Tuning an antibody Fv against bacterial prephenate dehydrogenase

The target is bacterial prephenate dehydrogenase, possibly a single domain of it: MDTLLQQLDENLKELYRKALDADAILEQLQQQGQAKYQAVFAKDAGFKVESNRFMPYLAETAEQIAAMRHSQQFNTATLQRVVQQLQLLHKTLAELRIAVKA

The starting Fv, with its heavy chain (HC) and light chain (LC) each numbered sequentially: VH: EVQLVQSGAEVKKPGSSVKVSCKASGGYDGVFYASWVRQAPGQGLEWMGVISSSSGNTNYAQKFQGRVTITADESTSTAYMELSSLRSEDTAVYYCARLFRKGYDFLIEYWGQGTLVTVSS VL: NFMLTQPHSVSESPGKTVTISCTRSSGSIGSNDVQWYQQRPGSAPTTVIYENKYRPSGVPDRFSGSIDSSSNSASLTISGLKTEDEADYYCQSSGTTDLIVVFGGGTKLTVL

Modelled complex:
């Protein structure tokens, strides 16, 4: 349990650094008129928040991990949702990085 | 860009209370953690407390326990700090801050512009 | 919880290098991430280092951060000092329990 929570926290730190850079890029592109002001993820992607930046989504996932740590008991569905959110964040951040470099 | 905009300067008499607001603009929606940090003239930064917008859980620095109340409204992305029983030594600039949480580690993402609260008779 | 102790002031000449220390009183400096904030007179603080050593976009690479387990401290190092670096600098960490933020006392950097 502690090893799992530690792995999730390390994942969040990696995502934070990437999201910080990505949000700066999104801000620049939107100011230049090169990107639409749209939510990063669709409403059915498993997030409650809706934002045109990555950081609010990461904050939601971080809060779910904090809740798991507090309860010390969580079901498989909660863990699967958190893992899915982390995976989607990683994938979408990587796609943005590739798209910007191209 | 996300900006934290605080309510304006206040002049208060000893024994009264002050409530400062801090609203995020520029696309900051959802769960947030907010702290209040004050700075008396010529002094360092002094942490007052923190709140989670999702749970409403707070923690206050011992020095302010019993006098400070921090609240948050997630739907308006606004945090508030109320300090009661004001004294002249409470004269300070009060900053709001938005924190990012990684386990038990918090860092400050954004700072507000500061609100000067002057306590004088 | 613990305290973070910084020197009250440091000074150095333009072009030189200065290091500002941040010593943790109990527990390991490596147990919690350390941030560094710069505050110019009349302004809100801004981040120059996060997670011990990373720079936000726009912060010059002459700013660097490190931690040292043997002295139980974090350090902010500023090389090639410029007059605009004259400011107050604060280290910040988190507590060993949840919902705690810890600031150092601050260091006034004077560039002579």
């Amino acid at each position: 349990m502690d090893t799992l929570l530690q792995q999730l926290d390390e994942n969040l730190k990696e995502l934070y650094r990437k999201a910080l850079d990505a949000d700066a890029i999104l801000e620049q592109l939107q100011q230049q008129g090169q990107a639409k002001y749209q939510a990063v993820f669709a409403k059915d992607a498993g997030f409650k928040v809706e934002s045109n930046r990555f950081m609010p989504y990461l904050a939601e996932t971080a809060e779910q991990i904090a809740a798991m740590r507090h309860s010390q008991q969580f079901n498989t569905a909660t863990l699967q949702r958190v893992v899915q959110q982390l995976q989607l964040l990683h994938k979408t951040l990587a796609e943005l990085r590739i798209a910007v470099k191209a | 860009e996300v900006q934290l905009v605080q309510s304006g300067a206040e002049v208060k008499k000893p024994g009264s209370s002050v409530k400062v607001s801090c609203k995020a603009s520029g696309g900051y929606d959802g769960v947030f953690y907010a702290s209040w940090v004050r700075q008396a003239p010529g002094q360092g930064l002094e942490w007052m407390g923190v709140i989670s917008s999702s749970s409403g859980n707070t923690n206050y620095a011992q020095k302010f326990q019993g006098r400070v109340t921090i609240t948050a409204d997630e739907s308006t992305s606004t945090a508030y700090m109320e300090l009661s029983s004001l004294r002249s030594e409470d004269t300070a600039v009060y900053y709001c801050a938005r924190l990012f949480r990684k386990g038990y580690d918090f860092l400050i993402e954004y700072w507000g512009q500061g609100t000067l609260v002057t306590v004088s008779s | 919880n613990f305290m973070l102790t910084q020197p009250h002031s440091v000074s150095e000449s333009p072009g030189k290098t200065v290091t500002i220390s941040c010593t943790r009183s109990s527990g390991s400096i490596g147990s919690n991430d350390v941030q560094w904030y710069q505050q110019r007179p009349g302004s809100a603080p801004t981040t120059v280092i996060y997670e011990n050593k990373y720079r936000p976009s726009g912060v010059p690479d002459r700013f660097s951060g490190s931690i040292d387990s043997s002295s139980n401290s974090a350090s902010l190092t500023i090389s090639g000092l410029k007059t605009e670096d004259e400011a107050d600098y604060y280290c910040q960490s988190s507590g060993t329990t949840d919902l705690i933020v810890v600031f150092g006392g601050g260091t006034k950097l004077t560039v002579l």

Every structure and binding effect described here is a computational prediction rather than a measurement.

The first variant is LC D33Y, in CDR-L1, where the aspartate forms a salt bridge with target Lys13. This variant is predicted to bind far worse. It has no reliable pose, and losing the charge pair is a likely cause. The starting Fv remains the working design, the baseline for each comparison until a variant improves on it.

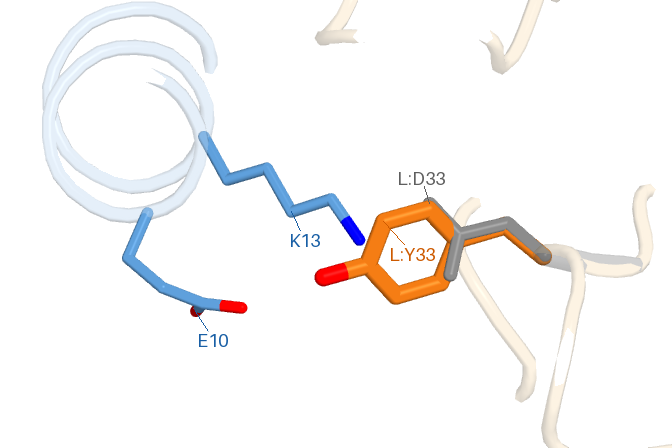
LC D33Y laid onto the earlier design's pose near target Glu10 and Lys13, with the old side chain gray, the new one orange and target residues blue. Only one of the repeated predictions is pictured each time, with dashes for its possible hydrogen bonds; the discussion ignores those that don't recur across predictions.

LC Y50R + Y54D replaces two tyrosines. Framework Tyr50 lies against target Tyr16, Arg17 and Leu20, while Tyr54 in CDR-L2 rests on that same arginine. Predicted engagement fades sharply, and no convincing complex emerges. Trading aromatic packing for charges probably hurts, though neither substitution can be blamed alone.

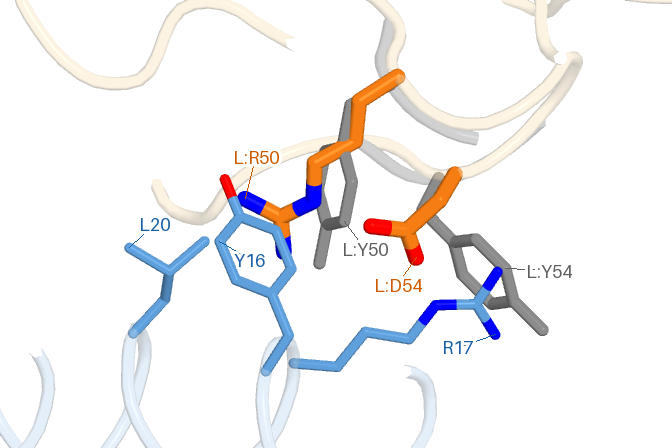
LC Y50R + Y54D beside target Tyr16, Arg17 and Leu20.

HC S52A + E109S alters two marginal contacts: Ser52 in CDR-H2 grazes target Glu63, and Glu109 in CDR-H3 grazes target Tyr16 and Met55. There is reason to expect weaker binding. The variant's placement is uncertain, and such faint contacts do little to explain the loss.

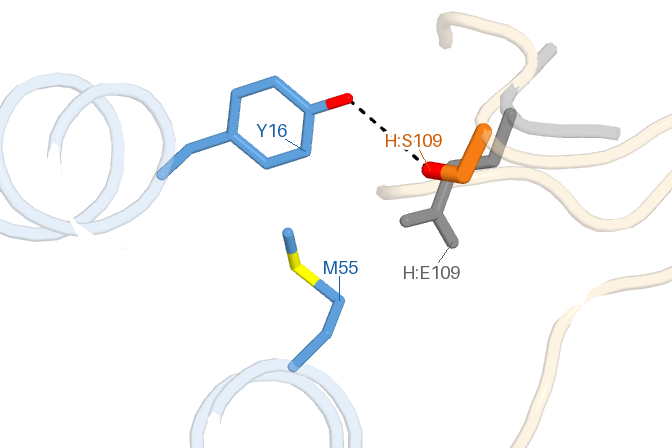
HC E109S near target Tyr16 and Met55.

HC F100M + E109Q changes that glutamate along with CDR-H3 Phe100, which nestles among target Tyr16, Met55, Leu58 and Ala59. The computed verdict is greatly reduced binding, without a dependable pose. This largely hydrophobic patch may need a rigid ring at this stage, but the two effects cannot be separated.

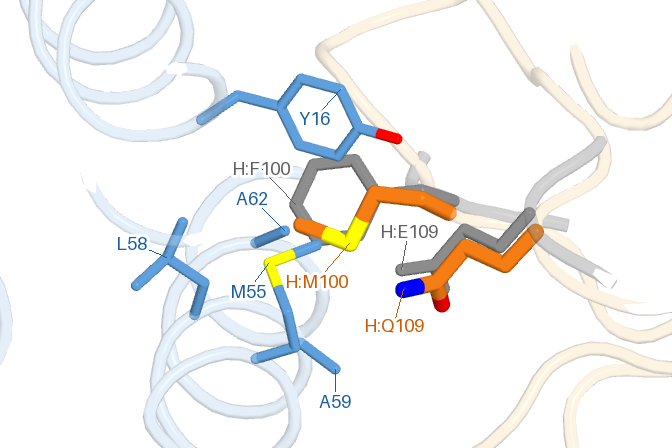
HC F100M + E109Q with target Tyr16, Met55, Leu58, Ala59 and Ala62.

LC Y50W enlarges the ring that meets target Tyr16, Arg17 and Leu20. The variant is expected to bind much worse. No clear binding geometry appears, suggesting that aromatic character is insufficient and that tyrosine's size or hydroxyl matters.

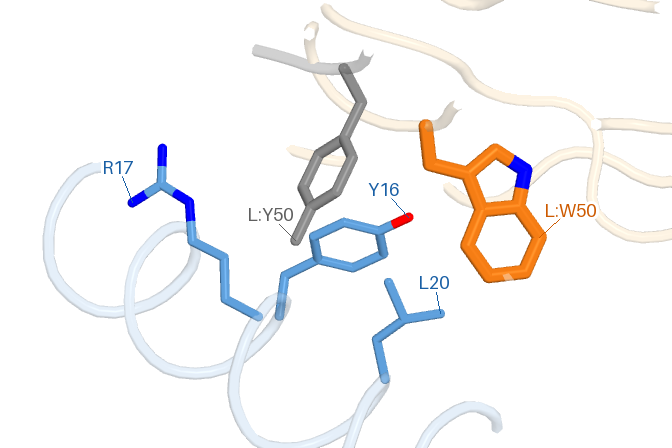
LC Y50W beside target Tyr16, Arg17 and Leu20.

HC D29S swaps a CDR-H1 aspartate that only brushes target Val49, Glu50 and Pro56. Modelled engagement intensifies. The serine hydrogen-bonds to the backbone of target Glu50, and HC Tyr28 settles against target Pro56. A small neutral donor plausibly suits this loop better than a negative charge beside a glutamate. This variant becomes the working design.

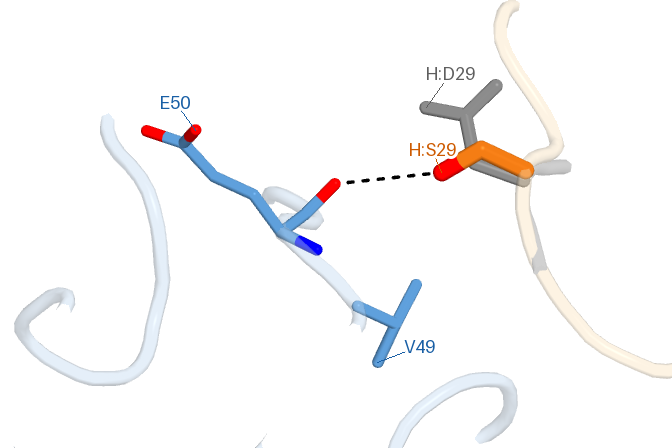
HC D29S next to target Val49 and Glu50.

HC V31L lengthens a CDR-H1 side chain resting on target Glu63. There is reason to expect far weaker binding. The variant cannot be placed with confidence, perhaps because leucine crowds a spot that fits valine.

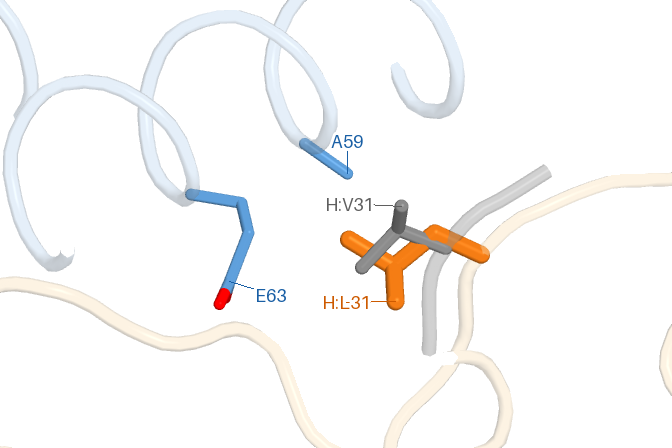
HC V31L near target Ala59 and Glu63.

HC Y33V + E109Q replaces the CDR-H1 tyrosine that contacts and hydrogen-bonds to target Glu63, plus the glutamate now leaning on target Tyr16. The predicted verdict is improved binding, and both substitutions join the working design. HC Val33 hardly reaches Glu63, while HC Gln109 contacts target Tyr16 and Met55. HC Val31 gains target Ala59 and Glu60, and HC Arg101 gains Glu63, although HC Ser29 loses its hydrogen bond. Shedding bulk and a charge may let the loops sit closer, with the credit belonging to the pair.

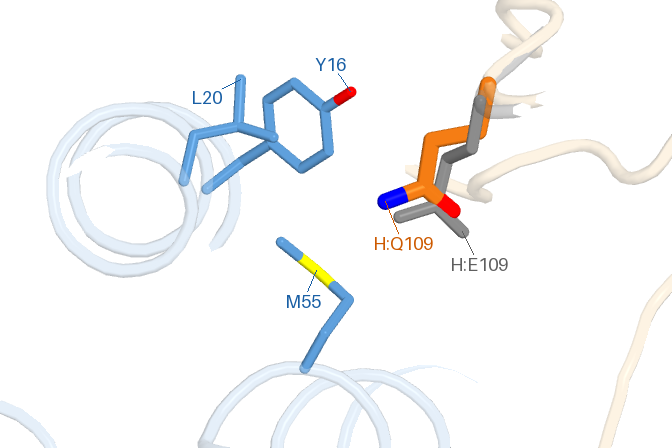
HC E109Q with target Tyr16, Leu20 and Met55.

HC S29Y + Y104S changes the serine skimming the target's Glu50 loop and the CDR-H3 tyrosine lying against target Arg69. Predicted engagement falls steeply. HC Tyr29 only brushes the loop, and HC Ser104 finds no stable partner. Despite some new CDR-H3 contacts, HC Ser52 and Ser54 lose hydrogen bonds to target Glu63. The pair seems to remove a useful ring and add an idle one.

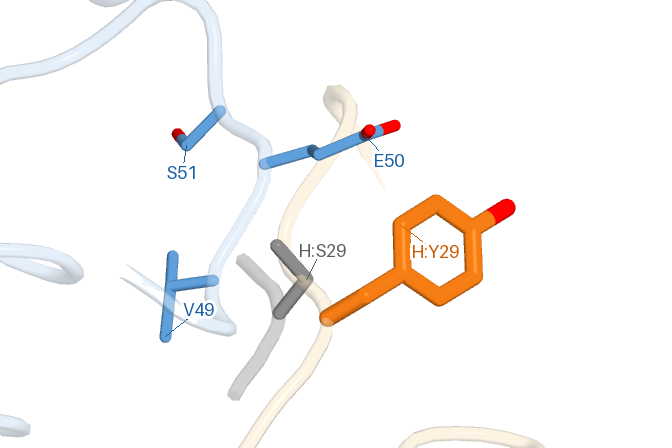
HC S29Y beside target Val49, Glu50 and Ser51.

HC Y28F removes the hydroxyl from a CDR-H1 tyrosine that now just grazes target Ala59. This variant is predicted to bind far worse. It yields no trustworthy pose, and that slight contact does not explain so large an effect.

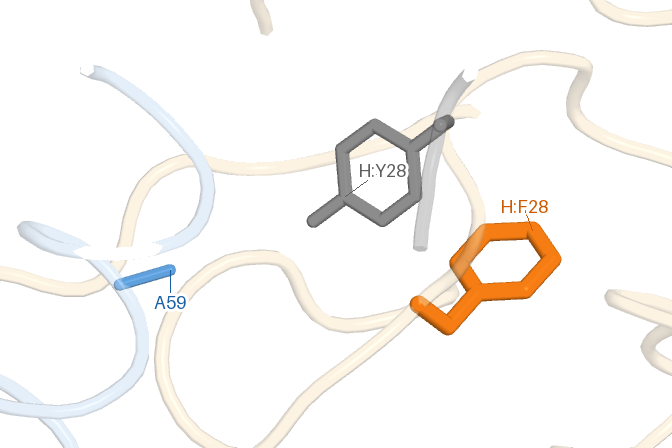
HC Y28F laid onto the earlier design's pose near target Ala59.

HC K102F replaces a CDR-H3 lysine that sits against target Lys13. There is reason to expect stronger binding. The phenylalanine keeps that contact and adds target Leu12 and Tyr16. HC Phe100 extends to target Leu12 and Ala62, and HC Ser29 regains its hydrogen bond. The ring probably enlarges the hydrophobic core while removing repulsion between two lysines. It is carried into the working design.

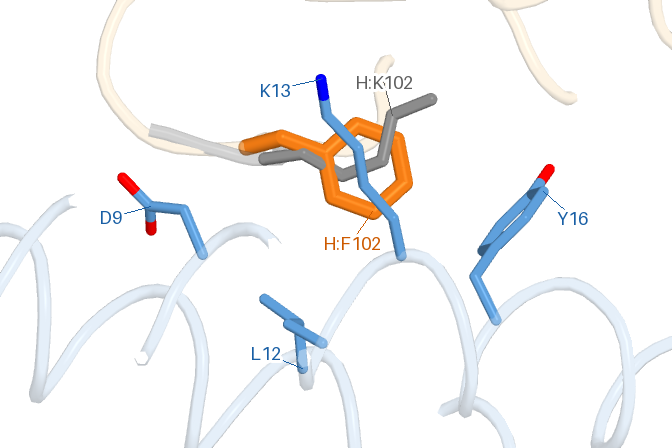
HC K102F among target Asp9, Leu12, Lys13 and Tyr16.

HC Q109Y puts a ring where glutamine meets target Tyr16 and Met55. The computed verdict is reduced binding. The tyrosine trades Tyr16 for target Ala59, and the pose shifts. New contacts form elsewhere, but HC Ser29 loses its hydrogen bond and HC Tyr28 leaves target Pro56, suggesting that the added bulk unsettles the fit.

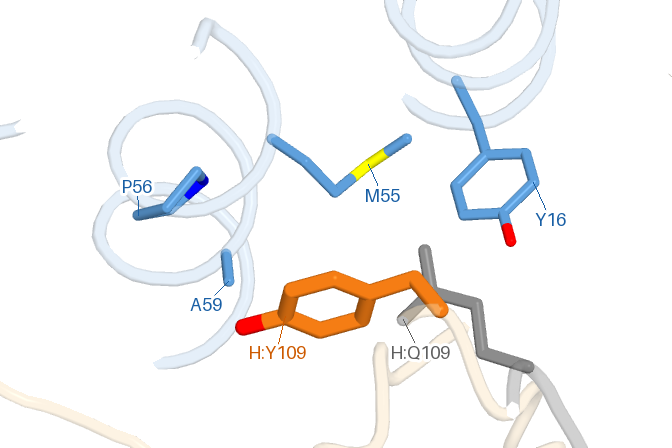
HC Q109Y with target Tyr16, Met55, Pro56 and Ala59.

HC F100L + Q109E changes the central phenylalanine, which reaches from target Leu12 across to Ala62, and the glutamine on target Tyr16 and Met55. The variant is expected to bind worse. Leucine retains only Tyr16 and Met55, and glutamate scarcely reaches Met55. Thinner packing at both positions is the likely reason.

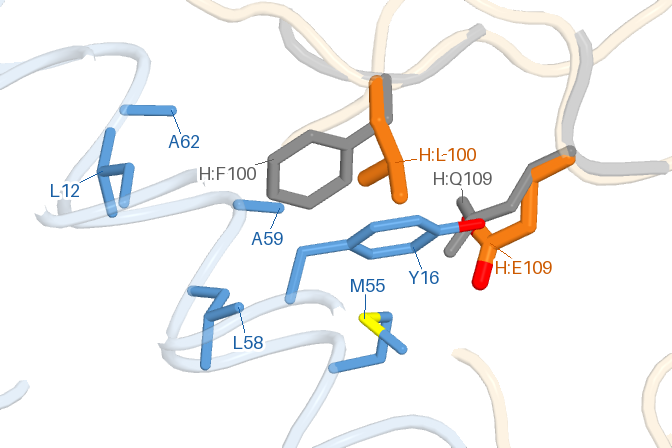
HC F100L + Q109E with target Leu12, Tyr16, Met55, Leu58, Ala59 and Ala62.

HC R101K + L107Q alters two CDR-H3 residues. The arginine touches target Ala66 and forms a salt bridge with Glu63, while the leucine rests on target Tyr16. Modelled engagement fades dramatically. Glutamine still meets Tyr16, but lysine makes only glancing contacts and no salt bridge. Arginine's reach may matter, as may a nonpolar neighbor for Tyr16.

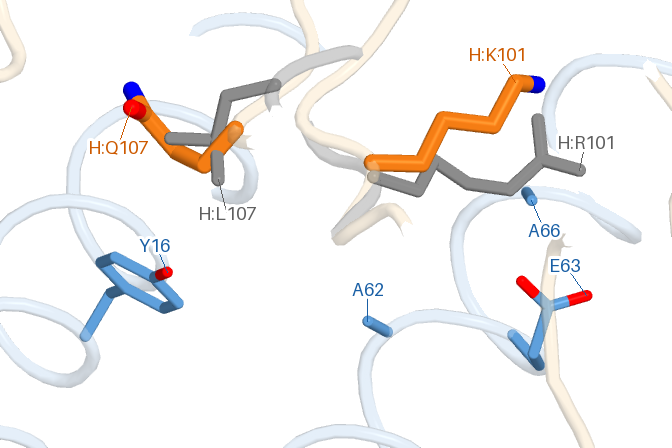
HC R101K + L107Q near target Tyr16, Ala62, Glu63 and Ala66.

HC F100M now appears alone, replacing the ring in the hydrophobic patch around target Tyr16 and Leu58. Binding is expected to be neither appreciably stronger nor weaker, and the working design keeps phenylalanine. Methionine covers target Leu12, Tyr16, Leu58 and Ala59, while HC Arg101 picks up target Ala62. Methionine alongside HC Gln109 fared badly earlier, so the surroundings seem to matter, with HC Phe102 perhaps now sharing the load.

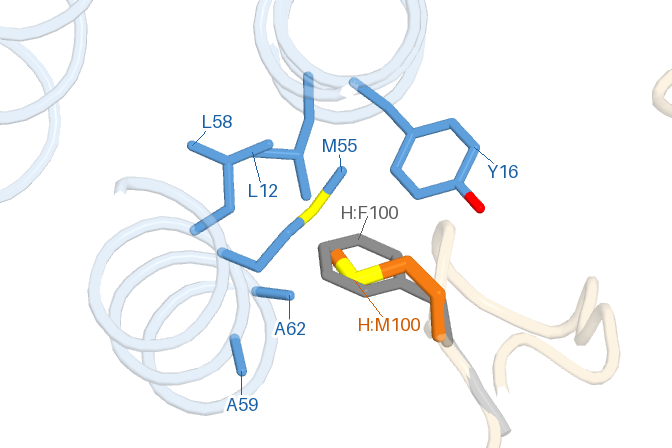
HC F100M among target Leu12, Tyr16, Met55, Leu58, Ala59 and Ala62.

HC F102E puts an acid in place of the ring touching target Leu12, Lys13 and Tyr16. The predicted verdict is reduced binding. Glutamate contacts only Lys13, without a salt bridge, and HC Ser54 lets go of target Glu63. Hydrophobic coverage appears more useful here than either charge.

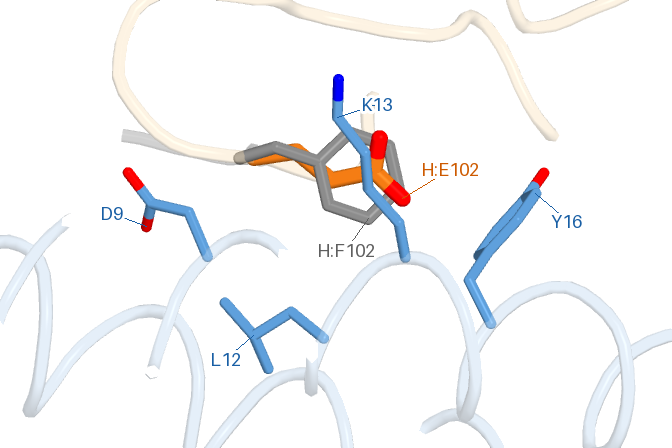
HC F102E beside target Asp9, Leu12, Lys13 and Tyr16.

HC G103W + Q109V replaces a CDR-H3 glycine whose backbone hydrogen-bonds to target Asp9, and the glutamine on target Tyr16 and Met55. Computed engagement fades. Tryptophan lies against target Asp9 and Arg69 without that hydrogen bond, and valine keeps only Met55. These losses may outweigh gains such as a salt bridge from HC Glu74 to target Lys48.

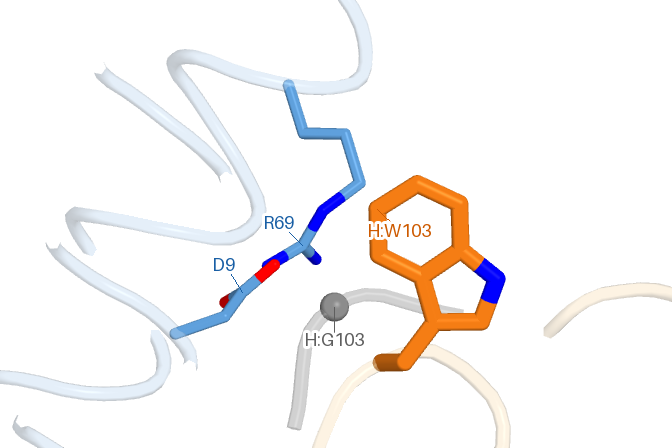
HC G103W near target Asp9 and Arg69.

HC G103E + LC D33S changes the same glycine at target Asp9 and the aspartate paired with target Lys13. The variant is predicted to bind far worse. Glutamate preserves the backbone hydrogen bond and adds a salt bridge to target Arg69, but serine makes no lasting contact. Given the LC D33Y result, losing the Lys13 pairing is the likelier cause, though this variant does not isolate it.

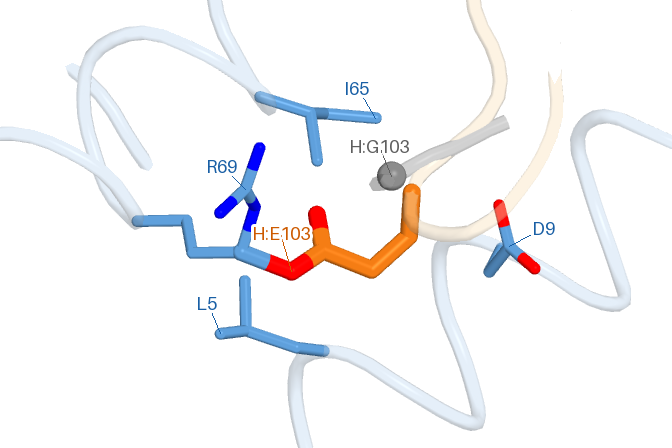
HC G103E with target Leu5, Asp9, Ile65 and Arg69.

The best design overall carries HC D29S + Y33V + K102F + E109Q. It has a confidently modelled interface and is predicted to bind far better than the starting Fv.

Its sequence is: VH: EVQLVQSGAEVKKPGSSVKVSCKASGGYSGVFVASWVRQAPGQGLEWMGVISSSSGNTNYAQKFQGRVTITADESTSTAYMELSSLRSEDTAVYYCARLFRFGYDFLIQYWGQGTLVTVSS VL: NFMLTQPHSVSESPGKTVTISCTRSSGSIGSNDVQWYQQRPGSAPTTVIYENKYRPSGVPDRFSGSIDSSSNSASLTISGLKTEDEADYYCQSSGTTDLIVVFGGGTKLTVL

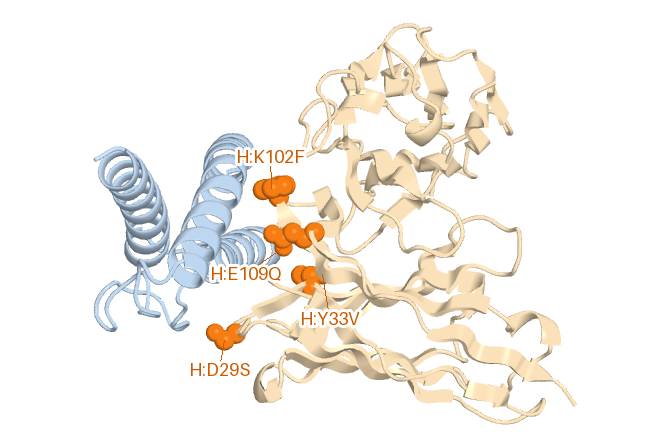
The whole final complex, with the target pale blue, the binder pale orange and side chains that differ from the start as orange spheres.

Against this target, the predictions favor a hydrophobic CDR-H3 center covering the helical surface of Leu12, Tyr16, Met55, Leu58, Ala59 and Ala62. That means phenylalanine at HC 102 and phenylalanine at HC 100, where methionine is tolerated in the final setting. HC Leu107 and a neutral HC Gln109 complete the packing around target Tyr16.

Around that center, they favor specific polar partners: LC Asp33 for target Lys13, LC Glu51 for target Arg17, and HC Arg101, Ser52 and Ser54 for target Glu63. Tyrosines belong at LC 50 and HC 28, and probably at LC 54 and HC 104. Compact residues suit the remaining spots, with serine at HC 29, valine at HC 31 and 33, and glycine at HC 103, although the last two were varied only in pairs.

The predictions argue against a charge at HC 102, larger side chains at HC 31 or LC 50, tyrosine at HC 109, and removing the hydroxyl of HC Tyr28. They also discourage giving up the salt bridge to target Lys13, even when a new one forms elsewhere.